Fitting a minibinder to a cell wall ligase

How can a small protein hold on to a surface that is partly oily and partly polar? Hydrophobic side chains need snug cover, while polar groups need partners to replace the water they give up. That is the problem posed by this site on UDP-N-acetylmuramoyl-tripeptide--D-alanyl-D-alanine ligase from Betaproteobacteria.

The target sequence, possibly one domain of the enzyme: MKFDAVIQGLQAFKPVARRGVRHQLRPELLLIDDTYNANPDSMRAGIDVLTSSRGPLVLIAGDMGEVGTRGAEFHQEIGLYAKEKGVGTLLACGDLMQNACSAFGSGARHYADLDTLCREAAETVRGMEAGTVLVKASNFMHFDRVVKAVLEALSDAAVSE

The starting binder, 84 residues long: SRKERRRRLAKKLANILIFMIENGYYDEQYNFLKMFFLAAETPEEKEMYEDIKKRVLKFMAEHPQYKNLYEKTKKKLEELEASQ

In silico complex, binder last:
Amino acid sequence: MKFDAVIQGLQAFKPVARRGVRHQLRPELLLIDDTYNANPDSMRAGIDVLTSSRGPLVLIAGDMGEVGTRGAEFHQEIGLYAKEKGVGTLLACGDLMQNACSAFGSGARHYADLDTLCREAAETVRGMEAGTVLVKASNFMHFDRVVKAVLEALSDAAVSE
Amino acid sequence: SRKERRRRLAKKLANILIFMIENGYYDEQYNFLKMFFLAAETPEEKEMYEDIKKRVLKFMAEHPQYKNLYEKTKKKLEELEASQ
């Protein structure tokens, strides 16, 4: 294998869309589009990345997959984890995410439907001068619509990494 | 200059690997580092591998959440380099 072939392979590497795609919304405001999928392990990893980023920290989350019969418990654990790690705001949609919001406590808001979450998330992020926002859910939640709403609301040039 | 162009390329490649790390592509980032090491034949290519490796490891070391990844990646690369 030639060194140039390794270079070309790396340069051609593209993450699956919605798997941690970064959008620089403002000079100090970053949105991470991780809406392709979510399970308990990947959600924890996403929260770890978020909470190592510059604050204020906003998690916009929908229901996780691969949870089986312990879905409520796994979502409670994620809400506690996000709070303990220093997430300041949790905006959520999905039946199971009610459990995460209850466990997170102060700073969490649960929305009954995705359209409402899209509007409220866009308004929240539009009002942020700085910080980091993570958007993550299982694929069936269609949280790519949340990212679209946020990008449209800012209308600034978004920087994709 | 050719040296400056190589340094800018190494930085660009390292940033792609860092992006992979930030997005959970841990095995893939290691596999690319391994491929750079194994494919490097000329002094310039070996220098570029070292530059890329240094930048990626520095990034991991600067971020506490990657402590375990840093230790694993560093150990794997040391073993690989010793086997050649």

At the outset, the binder's Leu13, Ile16, Leu17, Phe32 and Phe36 gather around the target's Leu10, and its third helix helps cover the target's Phe3. Every structure and outcome here is a model's prediction, with no lab measurement behind it. Each variant is built on and compared with the incumbent, the best design so far.

1. Problem: What does E22K/E45Q/N68V do to the starting design? Solution: It is predicted to strengthen binding greatly and becomes the incumbent. Position 22 gives up a salt bridge with the target's Arg22, and the new lysine grazes Asn39, Asp41 and Ser42. Gln45 stays against the target's Phe3, while Val68 reaches its Glu66. The binder resettles, with the backbone at Ile21 and Gly24 hydrogen bonding to the target's Asn39 and Asn37, respectively. This variant alone cannot apportion the credit.

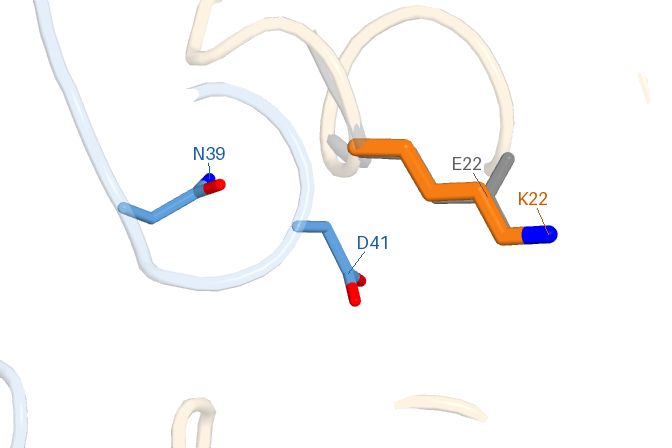
E22K near the target's Asn39 and Asp41, with the old binder overlaid on the new pose, the old side chain gray, the new one orange and target residues blue. In every panel, a dashed line is a polar contact in that particular model; the discussion ignores those that don't recur across predictions.

2. Problem: How does M20Y/I21L/E28V fare? Solution: This variant is predicted to bind much worse. Tyr20 hydrogen bonds to the backbone of the target's Phe13, but the binder moves, and positions 21 and 28 lose their hydrogen bonds to the target's Asn39 and Tyr36. Extra contact around Phe13 apparently cannot replace these polar links.

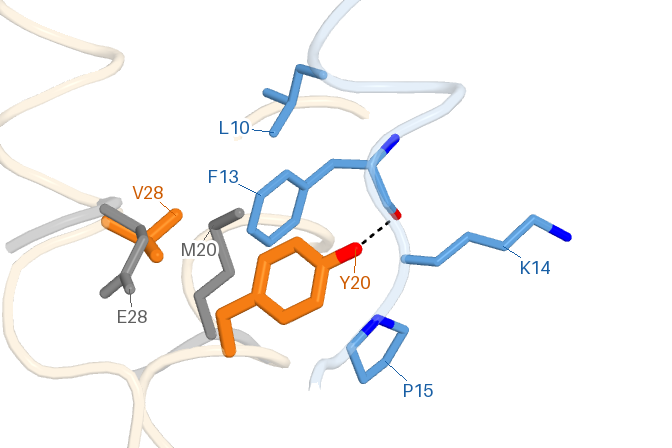
M20Y and E28V with the target's Leu10, Phe13, Lys14 and Pro15.

3. Problem: What happens with Y26T alone? Solution: It is expected to reduce affinity sharply. Tyr26 hydrogen bonds to the target's Asn39, whereas threonine makes no lasting contact. Both carry a hydroxyl, so reach is probably what matters. The binder also shifts and loses its backbone bonds to the target's Asn37 and Asn39.

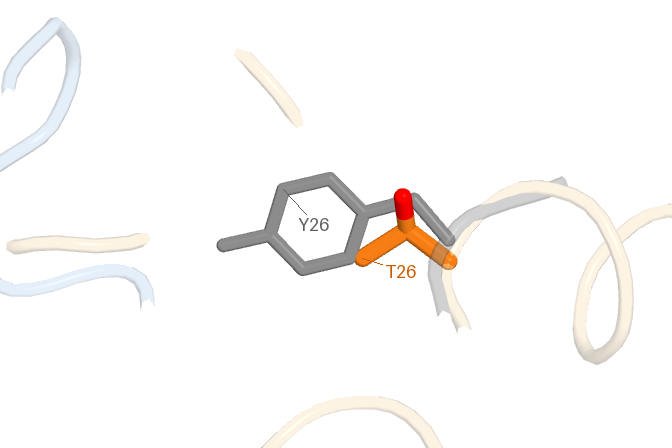
Y26T, with no target residue near enough to draw.

4. Problem: What follows from I16Q/F36L/V68P? Solution: The combination is predicted to impair binding severely. Phe36 spans the target's Phe3, Val6, Ile7 and Leu10, but the smaller leucine reaches only Phe3 and Val6. Pro68 loses the target's Glu66, and the binder changes position. Gln16 gains hydrogen bonds to the target backbone, seemingly too little compensation.

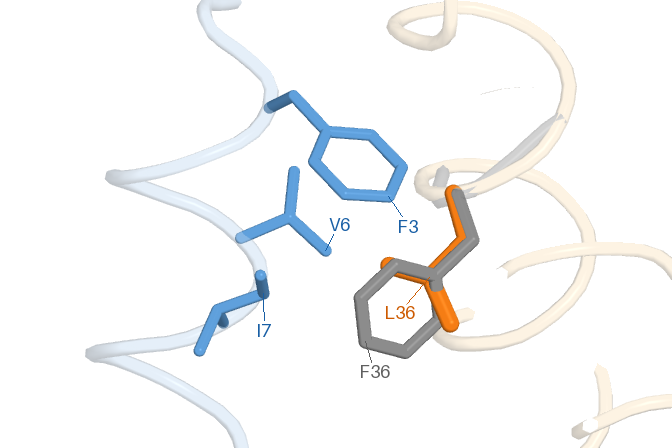
F36L beside the target's Phe3, Val6 and Ile7.

5. Problem: What if K22E restores the original glutamate? Solution: The binder is far less likely to bind, by the model. Glu22 only brushes the target's Gly20 and Arg22, and hydrogen bonds to Asn37 and Asn39 vanish as the binder moves. This isolates lysine's value in the incumbent, plausibly because a positive charge sits more comfortably near the target's Asp41.

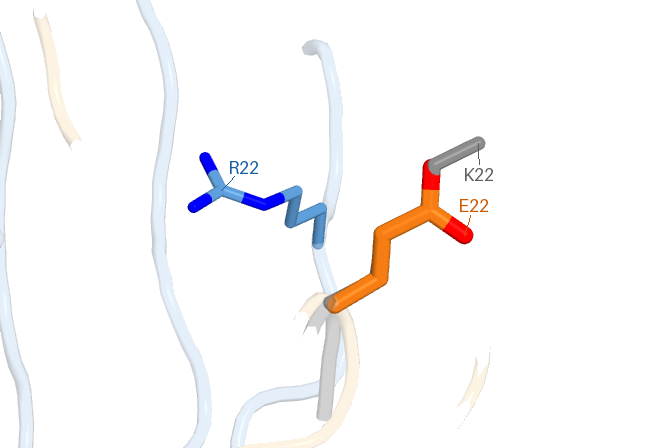
K22E and the target's Arg22.

6. Problem: What is the effect of I16Y/N23H/F32S? Solution: It is predicted to weaken binding. Tyr16 touches the target's Leu10 and Gln11, and His23 remains peripheral, like the asparagine before it. Phe32 lies against the target's Gly9 and Leu10, whereas serine scarcely reaches Leu10. Losing that cover is a plausible cause, though not an isolated one.

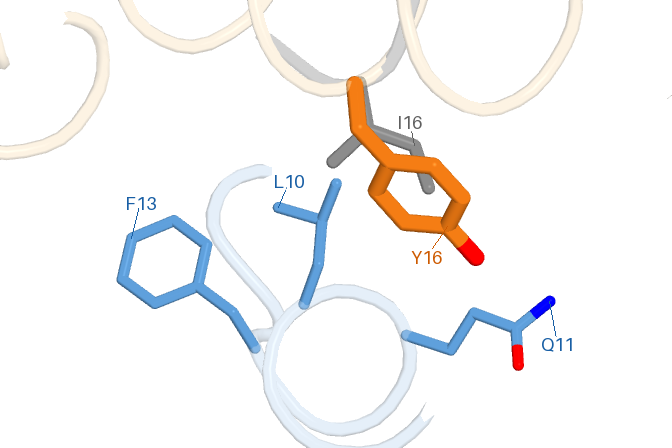
I16Y with the target's Leu10, Gln11 and Phe13.

7. Problem: How does the charge reversal K67E play out? Solution: It is expected to enhance affinity, and it is carried forward. Lys67 has no persistent partner. Glutamate rests against the target's Gly68 and hydrogen bonds to both the backbone and side chain of Thr69. A carboxylate accepts hydrogen bonds, which lysine cannot, and that probably suits this loop.

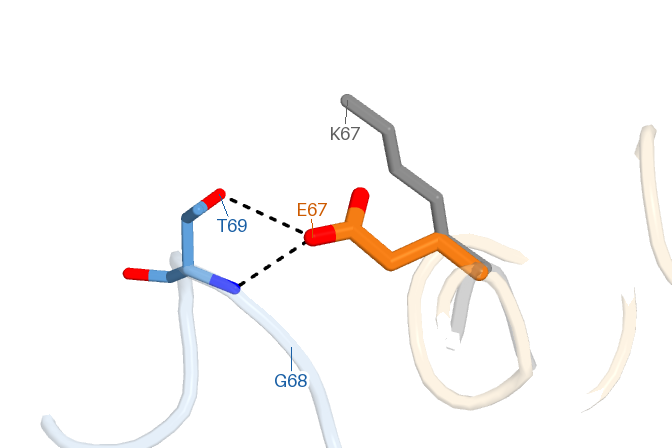
K67E beside the target's Gly68 and Thr69.

8. Problem: What comes of L13W/G24L/P64I? Solution: The model predicts much worse binding. Trp13 keeps leucine's contacts with the target's Ile7 and Leu10, but the binder is displaced. Leu24 abandons the backbone bond to the target's Asn37 for Arg22, Ile32 and Val49, and position 64 trades the target's Arg70 for Arg54. Glycine may allow a close loop approach that leucine obstructs, though the other substitutions could contribute.

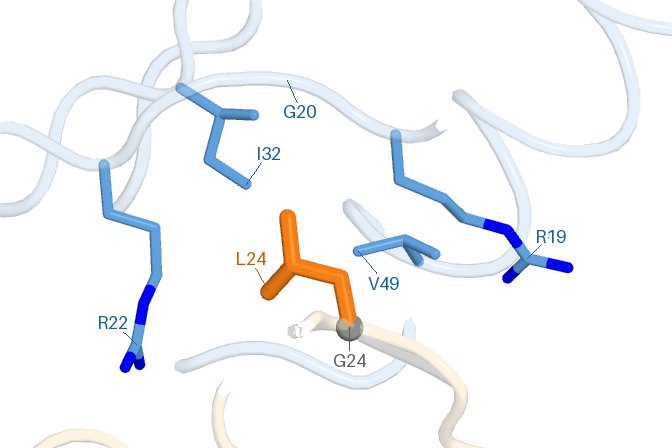
G24L with the target's Arg22, Ile32 and Val49.

9. Problem: Where does L17F/A39R/K72L lead? Solution: It is predicted to weaken binding substantially. Phe17 still meets the target's Leu10, and Arg39 extends alanine's contact with Phe3 to the target's Met1 and Val6. Leu72, however, cannot form lysine's salt bridge with the target's Glu66, and the bond from Gly24 to the target's Asn37 disappears. These losses may outweigh the added contact.

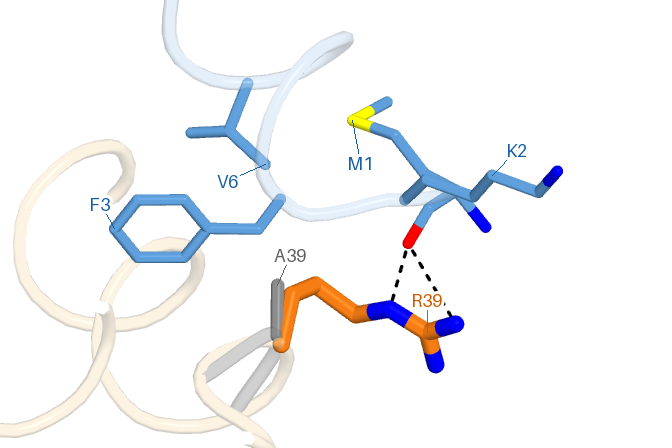
A39R among the target's Met1, Lys2, Phe3 and Val6.

10. Problem: How does Y25W/Y26L/A39Q compare? Solution: This variant is less likely to bind, by the model. Trp25 keeps the target's Tyr36 but exchanges Pro15 for Phe13, while Gln39 spreads over the target's N-terminus. Leu26 has no hydroxyl and forfeits the bond to the target's Asn39, a likely cost given the threonine result.

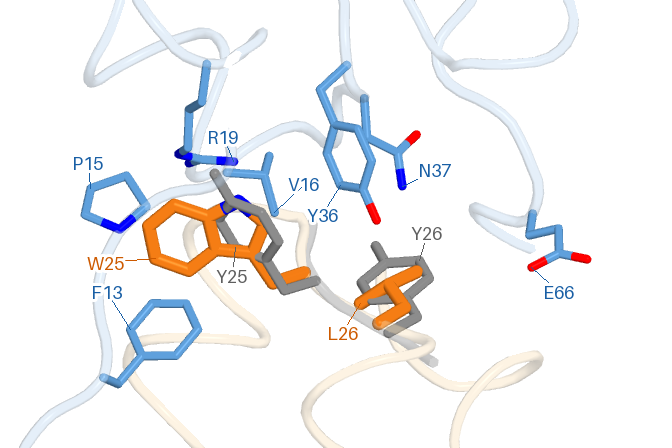
Y25W and Y26L near the target's Phe13, Pro15, Tyr36 and Asn37.

11. Problem: What does K12E do? Solution: It is predicted to leave binding about the same, so the incumbent stays. Neither side chain maintains contact with the target, which probably explains the indifference to charge.

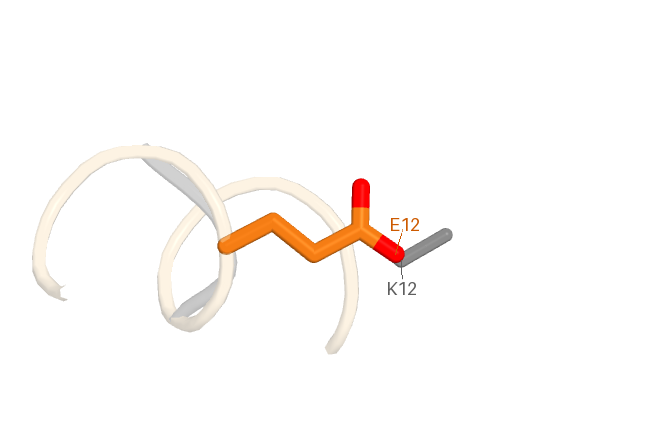
K12E, with no target residue within drawing range.

12. Problem: What results from E28D/F32I/Y66F? Solution: A large drop in affinity is expected. The shorter Asp28 loses glutamate's contact with the target's Phe13 and its hydrogen bond to Tyr36. Ile32 retains the target's Leu10 but not Gly9 or Phe13. Phe66 lacks the hydroxyl that bonds to the target's Asp41. Each substitution looks conservative, yet each removes an interaction.

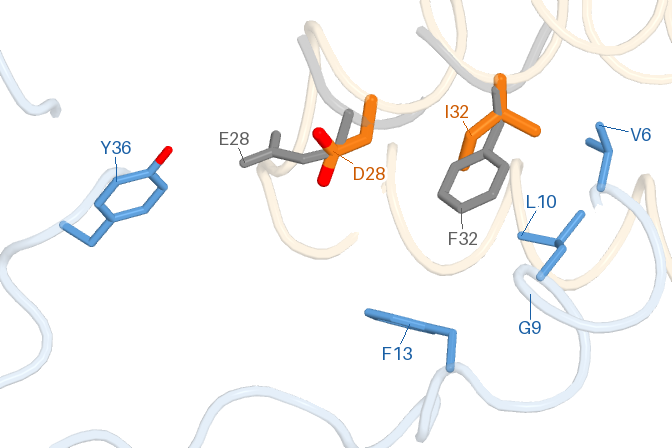
F32I and E28D with the target's Gly9, Leu10, Phe13 and Tyr36.

13. Problem: What happens when Q45L puts leucine in the third helix? Solution: It is predicted to impair binding greatly. Leucine keeps glutamine's contact with the target's Phe3 and adds Val6 and Ile7, so the local contacts do not explain the result. Elsewhere, Ile16, Leu17 and Glu28 lose their links to the target's Gln11, Leu10 and Tyr36, respectively, hinting at a subtle change in fit.

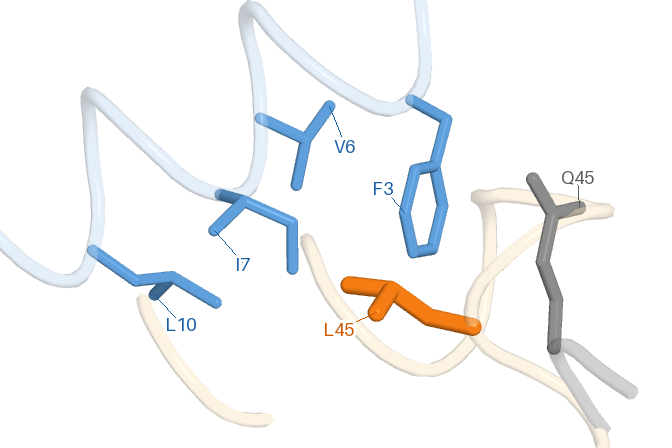
Q45L with the target's Phe3, Val6, Ile7 and Leu10.

14. Problem: How does the binder respond to L17M/Q65E/Y66A? Solution: It is predicted to bind far worse. Met17 preserves the contact with the target's Leu10. Gln65 and Tyr66 both hydrogen bond to the target's Asp41, but their replacements disengage and the binder repositions. Alanine offers no side-chain donor, and glutamate probably repels the aspartate.

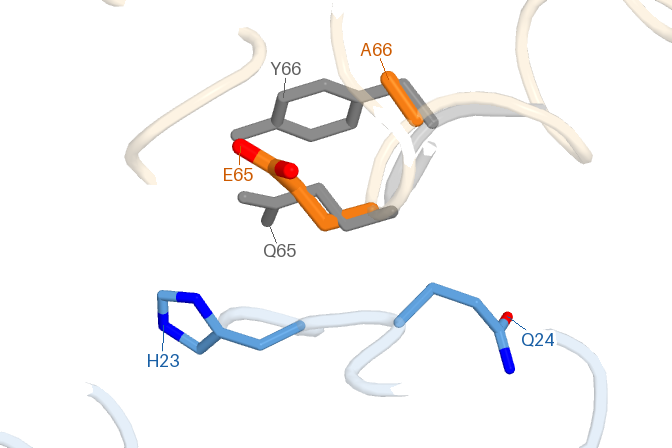
Q65E and Y66A with the target's His23 and Gln24.

15. Problem: What does F19R/F32Y/F37V bring? Solution: It is predicted to improve binding and becomes the incumbent. Tyr32 gives up the target's Phe13 but keeps Gly9 and Leu10, adding a hydrogen bond to the Gly9 backbone. Arg19 skims the target's Pro15, and Val37 stays out of the interface, as do both phenylalanines they replace. Leu9 and Met20 gain contact with the target's Ile7 and Leu10, respectively. The new hydroxyl is an appealing explanation, but no variant isolates it.

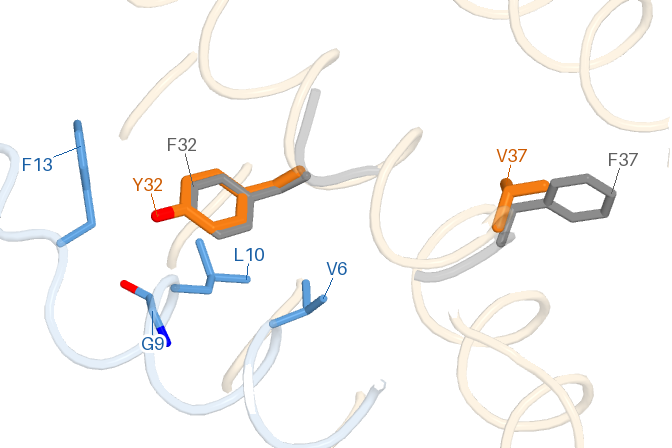
F32Y and F37V with the target's Val6, Gly9, Leu10 and Phe13.

The best design overall carries F19R/E22K/F32Y/F37V/E45Q/K67E/N68V. It is predicted to bind far better than the start, with a confidently modelled interface.

Its sequence: SRKERRRRLAKKLANILIRMIKNGYYDEQYNYLKMFVLAAETPEQKEMYEDIKKRVLKFMAEHPQYEVLYEKTKKKLEELEASQ

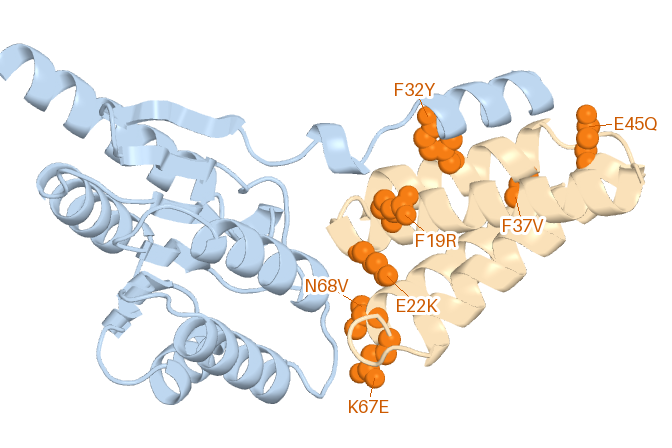
The final complex, with the target pale blue, the binder pale orange and side chains that differ from the start as orange spheres.

What does this target want? The predictions favor hydrophobic cover for its Phe3, Val6, Ile7 and Leu10, supplied by the binder's Leu13, Ile16, Leu17, Met20, Met35 and Met48, with aromatic rings at 32 and 36. At binder position 45 they prefer glutamine to leucine.

Along the polar stretch, they favor the binder's Tyr26 and the backbone at Ile21 and Gly24 for the target's Asn39 and Asn37, and Glu28 for its Tyr36. The target's Asp41 suits a nearby lysine at binder position 22 and hydrogen bond donors at 65 and 66. The binder's Glu67 and Lys72 pair with the target's Thr69 and Glu66. Single substitutions support Lys22, Tyr26, Gln45 and Glu67, while the other preferences rest on contacts and combined changes.

The predictions discourage acidic side chains facing the target's Asp41, shortening the polar side chains that reach its loops, and adding bulk at the expense of existing hydrogen bonds.